Nanobody mutations against an AAA+ ATPase domain-containing protein

An isoleucine set among acidic side chains marks the binding site on the target, an AAA+ ATPase domain-containing protein. It lies on the N-terminal helix, and the site extends over a second helix and nearby loop and strand residues. The binder is a 126-residue nanobody (VHH). All structures and outcomes here are computed, and none has been confirmed by experiment.

Target sequence: MIEPIADNIIEKISQAAQLYYRLVLLAGPTGAGKTAALQMVHERTKAPLINVNLELSKRMLELTERQRVLQLPRLLAEIVSASASDVVLLDNIEVLFAIALQQDPLRLLQGLSRNTTIVAAWNGTIDKEHLSYATPDHPEYRRYPIKDFVLVSLNSIA

Starting nanobody: QVQLQESGGGLVMTGGSLRLSCAVSGRTVSSLNMAWFRQAPGKEREFVSGMLANSSFTYSADSVKDRFTISRDKTKNTVYLQMNSLKPEDTAVYYCAAVEGPSGLSPYGPEKYDYWGQGTQVTVSS

Numbering is sequential along each chain and follows no antibody scheme. At the start, the binder's CDR3 lies along the target's N-terminal helix, CDR2 reaches from that helix to target D86 and V87, and framework residues meet target E43, R44 and K46. Each step mutates the parent, meaning the best design so far, and is compared with it.

Step 1. The mutation is S to Y at position 106 in CDR3, where the serine only grazes target E11. It seems from the prediction that this variant binds the target less strongly than the parent, and it is dropped. The variant cannot be placed reliably on the target, so the tyrosine's contacts are unknown. An aromatic ring may be too bulky this close to the helix.

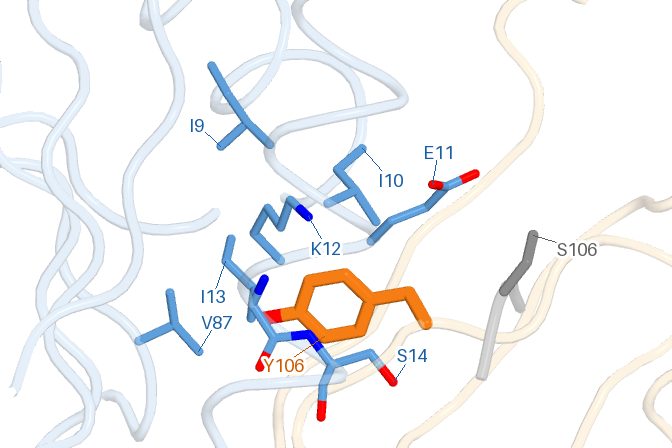
S to Y at position 106, laid onto the parent's pose, with the old side chain in gray, the new one in orange, and target residues including I10, E11 and S14 in blue. Here and below, any dashes link polar atoms that lie close in one sampled model; the text counts only contacts that most of the models share.

Step 2. P to G at position 102 replaces a CDR3 proline that rests against target Q18. In terms of predicted binding, this is a setback, and the proline stays. No dependable bound arrangement emerges. Glycine has no side chain to offer Q18 and makes the backbone more flexible, and either effect could account for the loss.

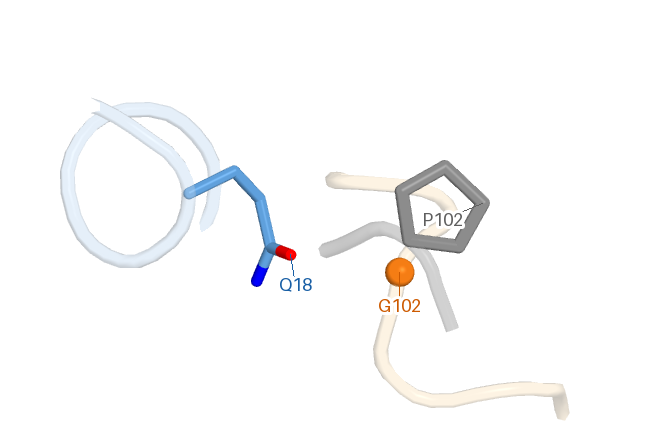
P to G at position 102, beside target Q18.

Step 3. Y to I at position 59 changes a CDR2 tyrosine that lies against target I10. With the isoleucine in place, the binder is predicted to hold the target more loosely, so Y59 remains. The variant's position on the target is uncertain. Both residues have nonpolar surface, which suggests that the reach or flat face of the ring matters here.

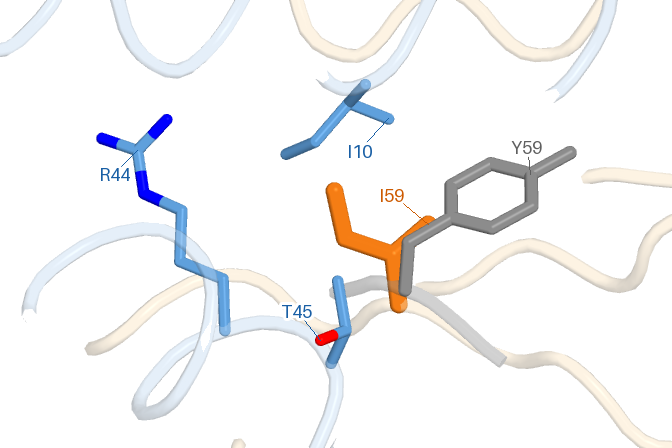
Y to I at position 59, with target I10, R44 and T45.

Step 4. L to Y at position 52 alters the CDR2 leucine in contact with target S14. When you put this tyrosine into the binder, computed affinity falls, and the parent is unchanged. The modelled complex is too uncertain to show new contacts. The space next to S14 may fit a leucine but not a longer, rigid ring.

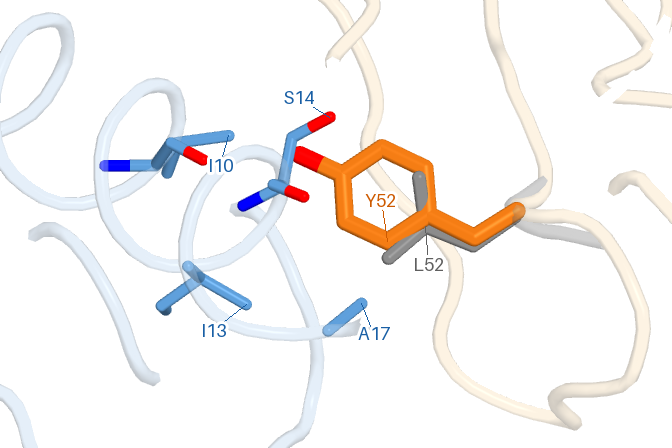
L to Y at position 52, laid onto the parent's pose, with target I10, I13, S14 and A17.

Step 5. S to E at position 103 adds a charge in CDR3, where the serine brushes target S14 and Q15. The variant appears in the prediction to bind less strongly than the parent and is set aside. It has no trustworthy pose to inspect. The glutamate may be too long, or its charge may suit poorly a helix that already carries D7 and E11.

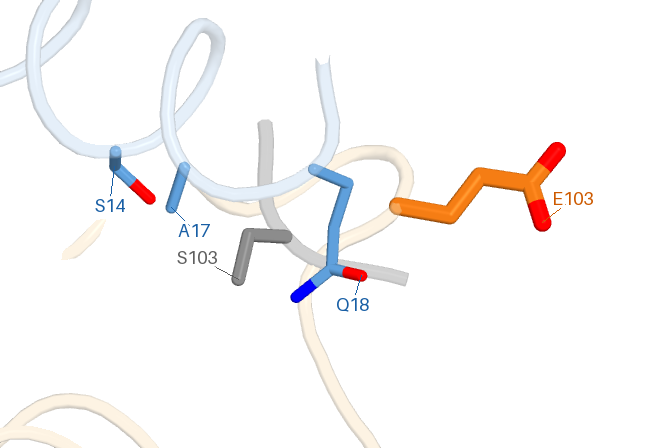
S to E at position 103, laid onto the parent's pose, with target S14, A17 and Q18.

Step 6. F to L at position 57 shrinks a CDR2 side chain that nestles among target I13, T45 and V87. For modelled binding, the mutation is a move backward, and F57 is retained. How this variant would dock is unresolved. Phenylalanine bridges three separate stretches of the target chain, and leucine probably covers that largely nonpolar patch less completely.

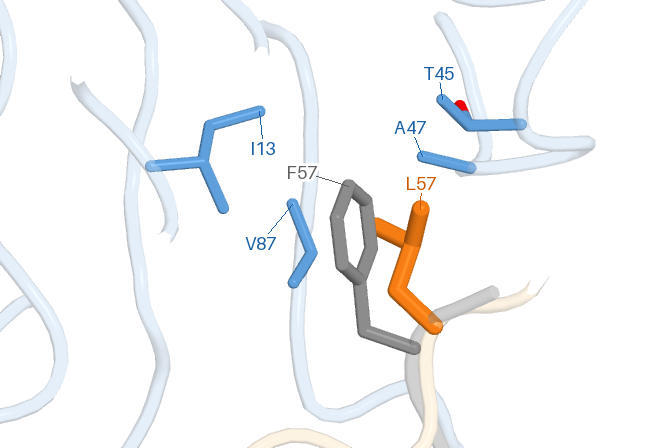
F to L at position 57, with target I13, T45, A47 and V87.

Step 7. P to L at position 107 replaces a CDR3 proline that leans on target E11. Once the leucine is in, the binder is expected to bind the target more tightly, and this variant becomes the parent. L107 contacts target I10, E11 and S14 and makes a backbone hydrogen bond to E11. Two effects probably contribute: leucine spreads over more of the helix, and it has the backbone NH that proline lacks.

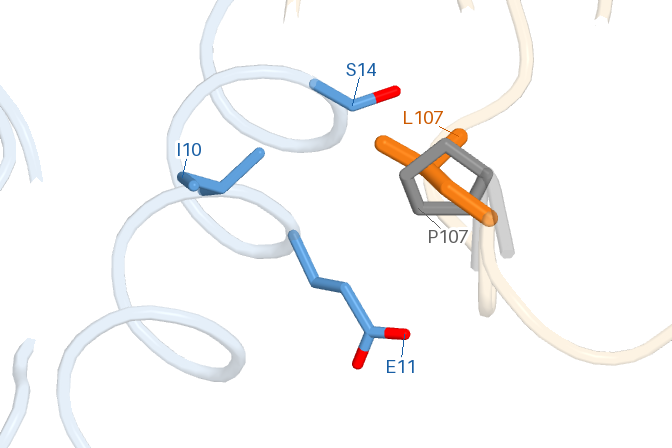
P to L at position 107, with target I10, E11 and S14.

Step 8. S to A at position 106 removes the hydroxyl from a serine that, in the new parent, hydrogen-bonds to target E11. When you make this mutation, predicted affinity falls sharply, so the serine stays. The variant finds no reliable placement. Alanine adds no bulk, so the missing bond to E11 is the likeliest cause.

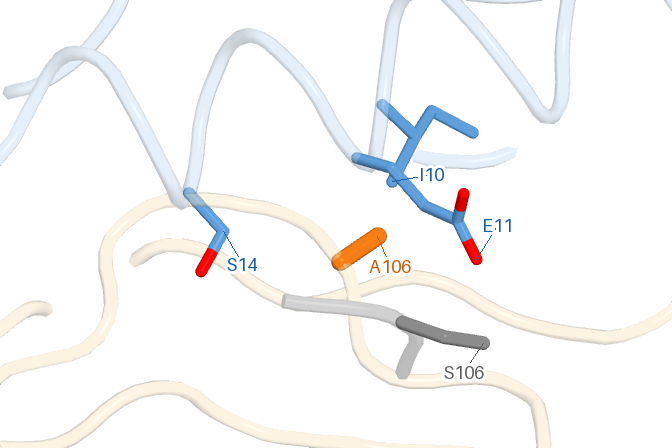
S to A at position 106, laid onto the parent's pose, with target I10, E11 and S14.

Step 9. S to G at position 55 strips the side chain from a CDR2 serine that hydrogen-bonds to target D86. It seems from the modelling that this variant binds far less strongly than the parent, and it is discarded. Its contacts cannot be read with confidence. Glycine has no hydroxyl to donate to the carboxylate, and it may also loosen the turn that presents binder S56 to the same aspartate.

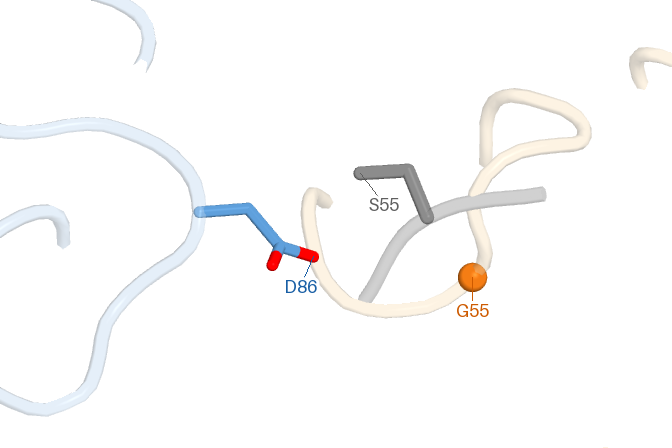
S to G at position 55, laid onto the parent's pose, with target D86.

Step 10. Y to F at position 108 takes the hydroxyl off a CDR3 ring that sits against target D7 and E11 in the parent. In terms of predicted binding, this is a large improvement, and the variant becomes the parent. F108 keeps both contacts and also reaches target I10. The tyrosine hydrogen-bonds to target R44 in the starting design, but no longer does after step 7. A hydroxyl without a partner is costly to bury, so removing it plausibly lets the ring settle onto I10.

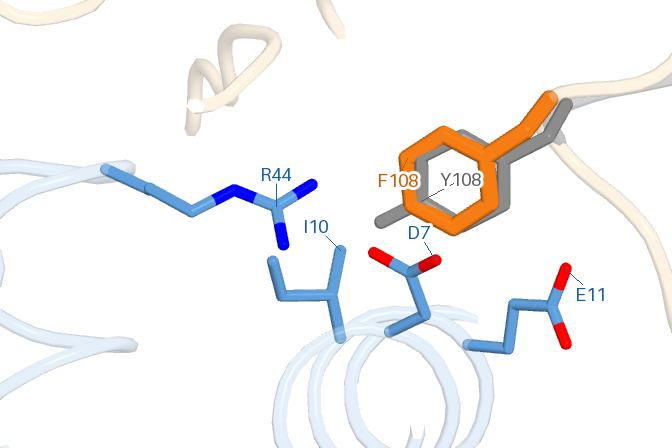
Y to F at position 108, with target D7, I10, E11 and R44.

Step 11. Three mutations come together: L to Y at position 32 and N to I at position 33 in CDR1, and E to R at position 100 in CDR3. None of the old residues touches the target consistently. With all three in place, the binder is predicted to bind more tightly, and they are carried forward. I33 makes glancing contact with target S14, Y32 and R100 make no lasting contact, and binder F57 loses a contact it has with target I10 in the previous parent. These contacts do not explain the gain, and no single mutation can take the credit. Loop shape or a more positive charge near an acidic site could play a part.

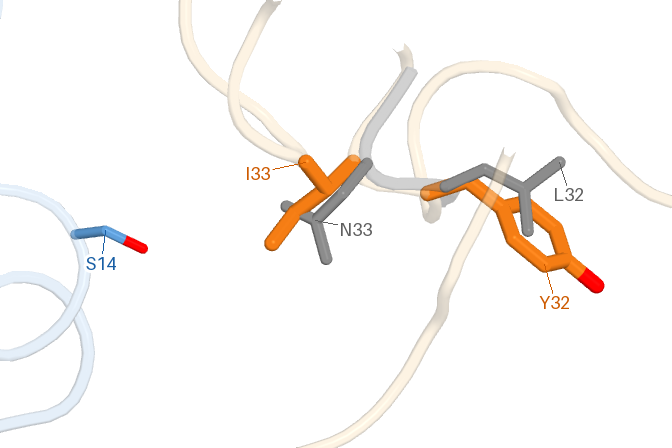
N to I at position 33 and L to Y at position 32, with target S14.

Step 12. S to T at position 106 adds a methyl group to the serine that hydrogen-bonds to target E11. When you put threonine here, modelled affinity falls, and S106 is kept. T106 only skims E11, and the bond is gone. The branch probably keeps the hydroxyl from lining up. Together with the tyrosine and alanine results, this suggests that the position needs a hydroxyl on a small, unbranched side chain.

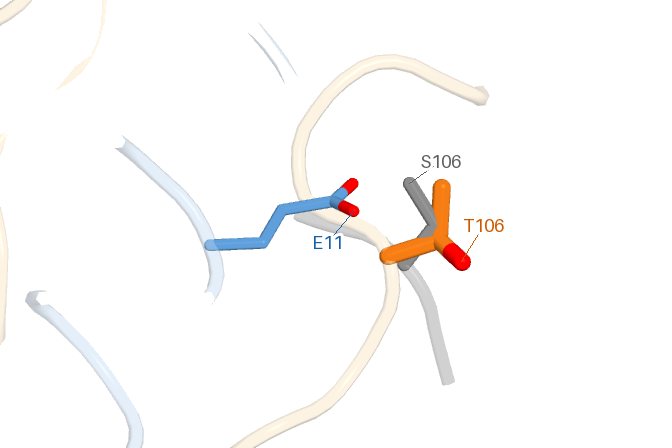
S to T at position 106, beside target E11.

Step 13. I to P at position 33 changes the CDR1 residue that lightly touches target S14. The proline variant appears to bind less strongly than the parent in the prediction, so I33 stays. P33 has no persistent contact with the target. The lost contact is marginal, so proline's constraint on the backbone may be the larger cause.

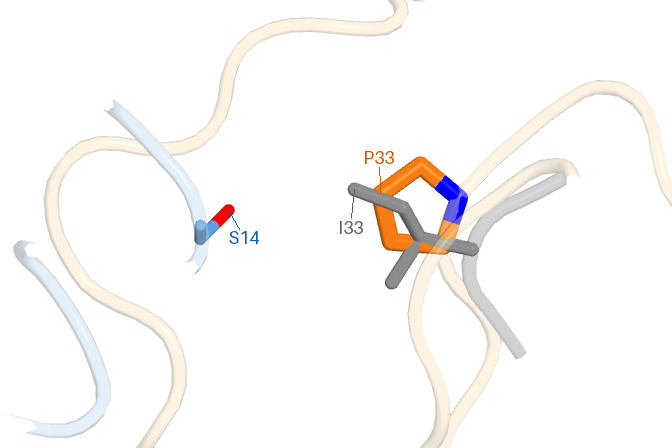
I to P at position 33, beside target S14.

Step 14. This step combines I to P at position 33, N to S at position 54 in CDR2, and L to T at position 107. In the parent, I33 grazes target S14, N54 has no stable contact, and L107 covers target I10, E11 and S14, with a backbone hydrogen bond to E11. For computed binding, the set is a large loss, and none of it is kept. P33 and S54 make no regular contact, T107 retains only a faint touch on E11, and binder S106 switches its hydrogen bond from E11 to S14. The proline is already unfavorable alone. Disrupted contacts around position 107 plausibly add to that, though the effects of T107 and S54 are not separated.

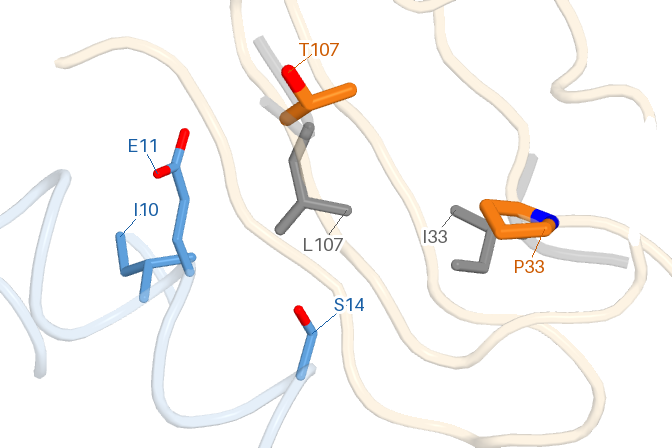
L to T at position 107 and I to P at position 33, with target I10, E11 and S14.

Step 15. S to Q at position 56 lengthens a CDR2 residue that hydrogen-bonds to target D86 through both backbone and side chain. With glutamine there, the binder is expected to bind about as before, and the parent is retained. Q56 keeps only the backbone bond. The side-chain bond therefore looks dispensable here, in contrast to the serine at position 55.

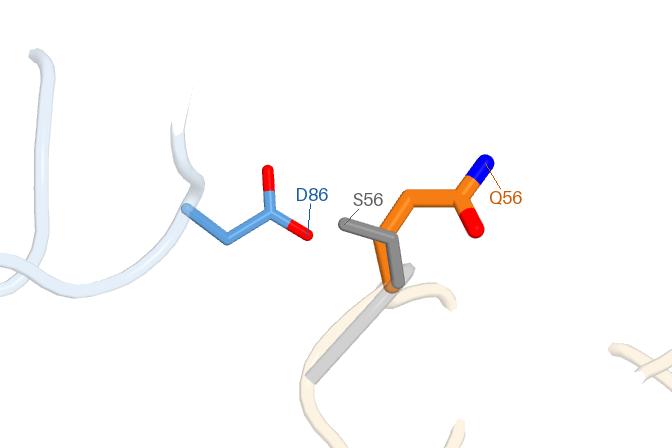
S to Q at position 56, beside target D86.

The best design overall is the one from step 11: QVQLQESGGGLVMTGGSLRLSCAVSGRTVSSYIMAWFRQAPGKEREFVSGMLANSSFTYSADSVKDRFTISRDKTKNTVYLQMNSLKPEDTAVYYCAAVRGPSGLSLFGPEKYDYWGQGTQVTVSS

It differs from the start by Y32, I33, R100, L107 and F108. It is predicted to bind far better than the starting nanobody, and its interface is modelled with confidence.

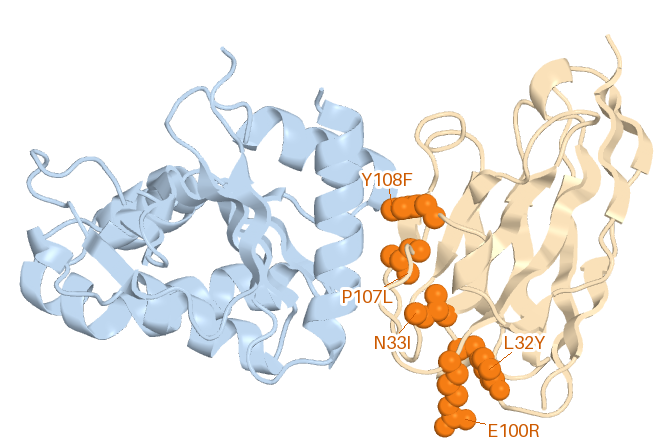
The whole final complex, with the target in pale blue, the binder in pale orange, and the side chains that differ from the start as orange spheres.

Along the target's N-terminal helix, the predictions favor nonpolar cover for I10 and well-placed hydrogen bonds to E11. In the binder, that means leucine at 107, phenylalanine at 108, tyrosine at 59 and serine at 106. Farther along the helix, they favor keeping binder L52 against target S14 and binder P102 against target Q18.

Elsewhere in CDR2, they favor an aromatic ring at 57 for the patch formed by target I13, T45 and V87, and a serine at 55 for target D86. Position 56 tolerates glutamine, which keeps the backbone bond to D86. Binder Y32, I33 and R100 are favored as a group, for reasons that remain unclear. The framework contacts are present in both the starting and final designs but are untested: binder S60 hydrogen-bonds to target R44, and binder K65 and D66 form salt bridges with target E43 and K46, respectively.

The predictions disfavor bulky rings at binder positions 52 and 106, smaller aliphatic replacements for the rings at 57 and 59, glycine at 55 or 102, glutamate at 103 and proline at 33. At 106, even alanine and threonine are expected to weaken binding.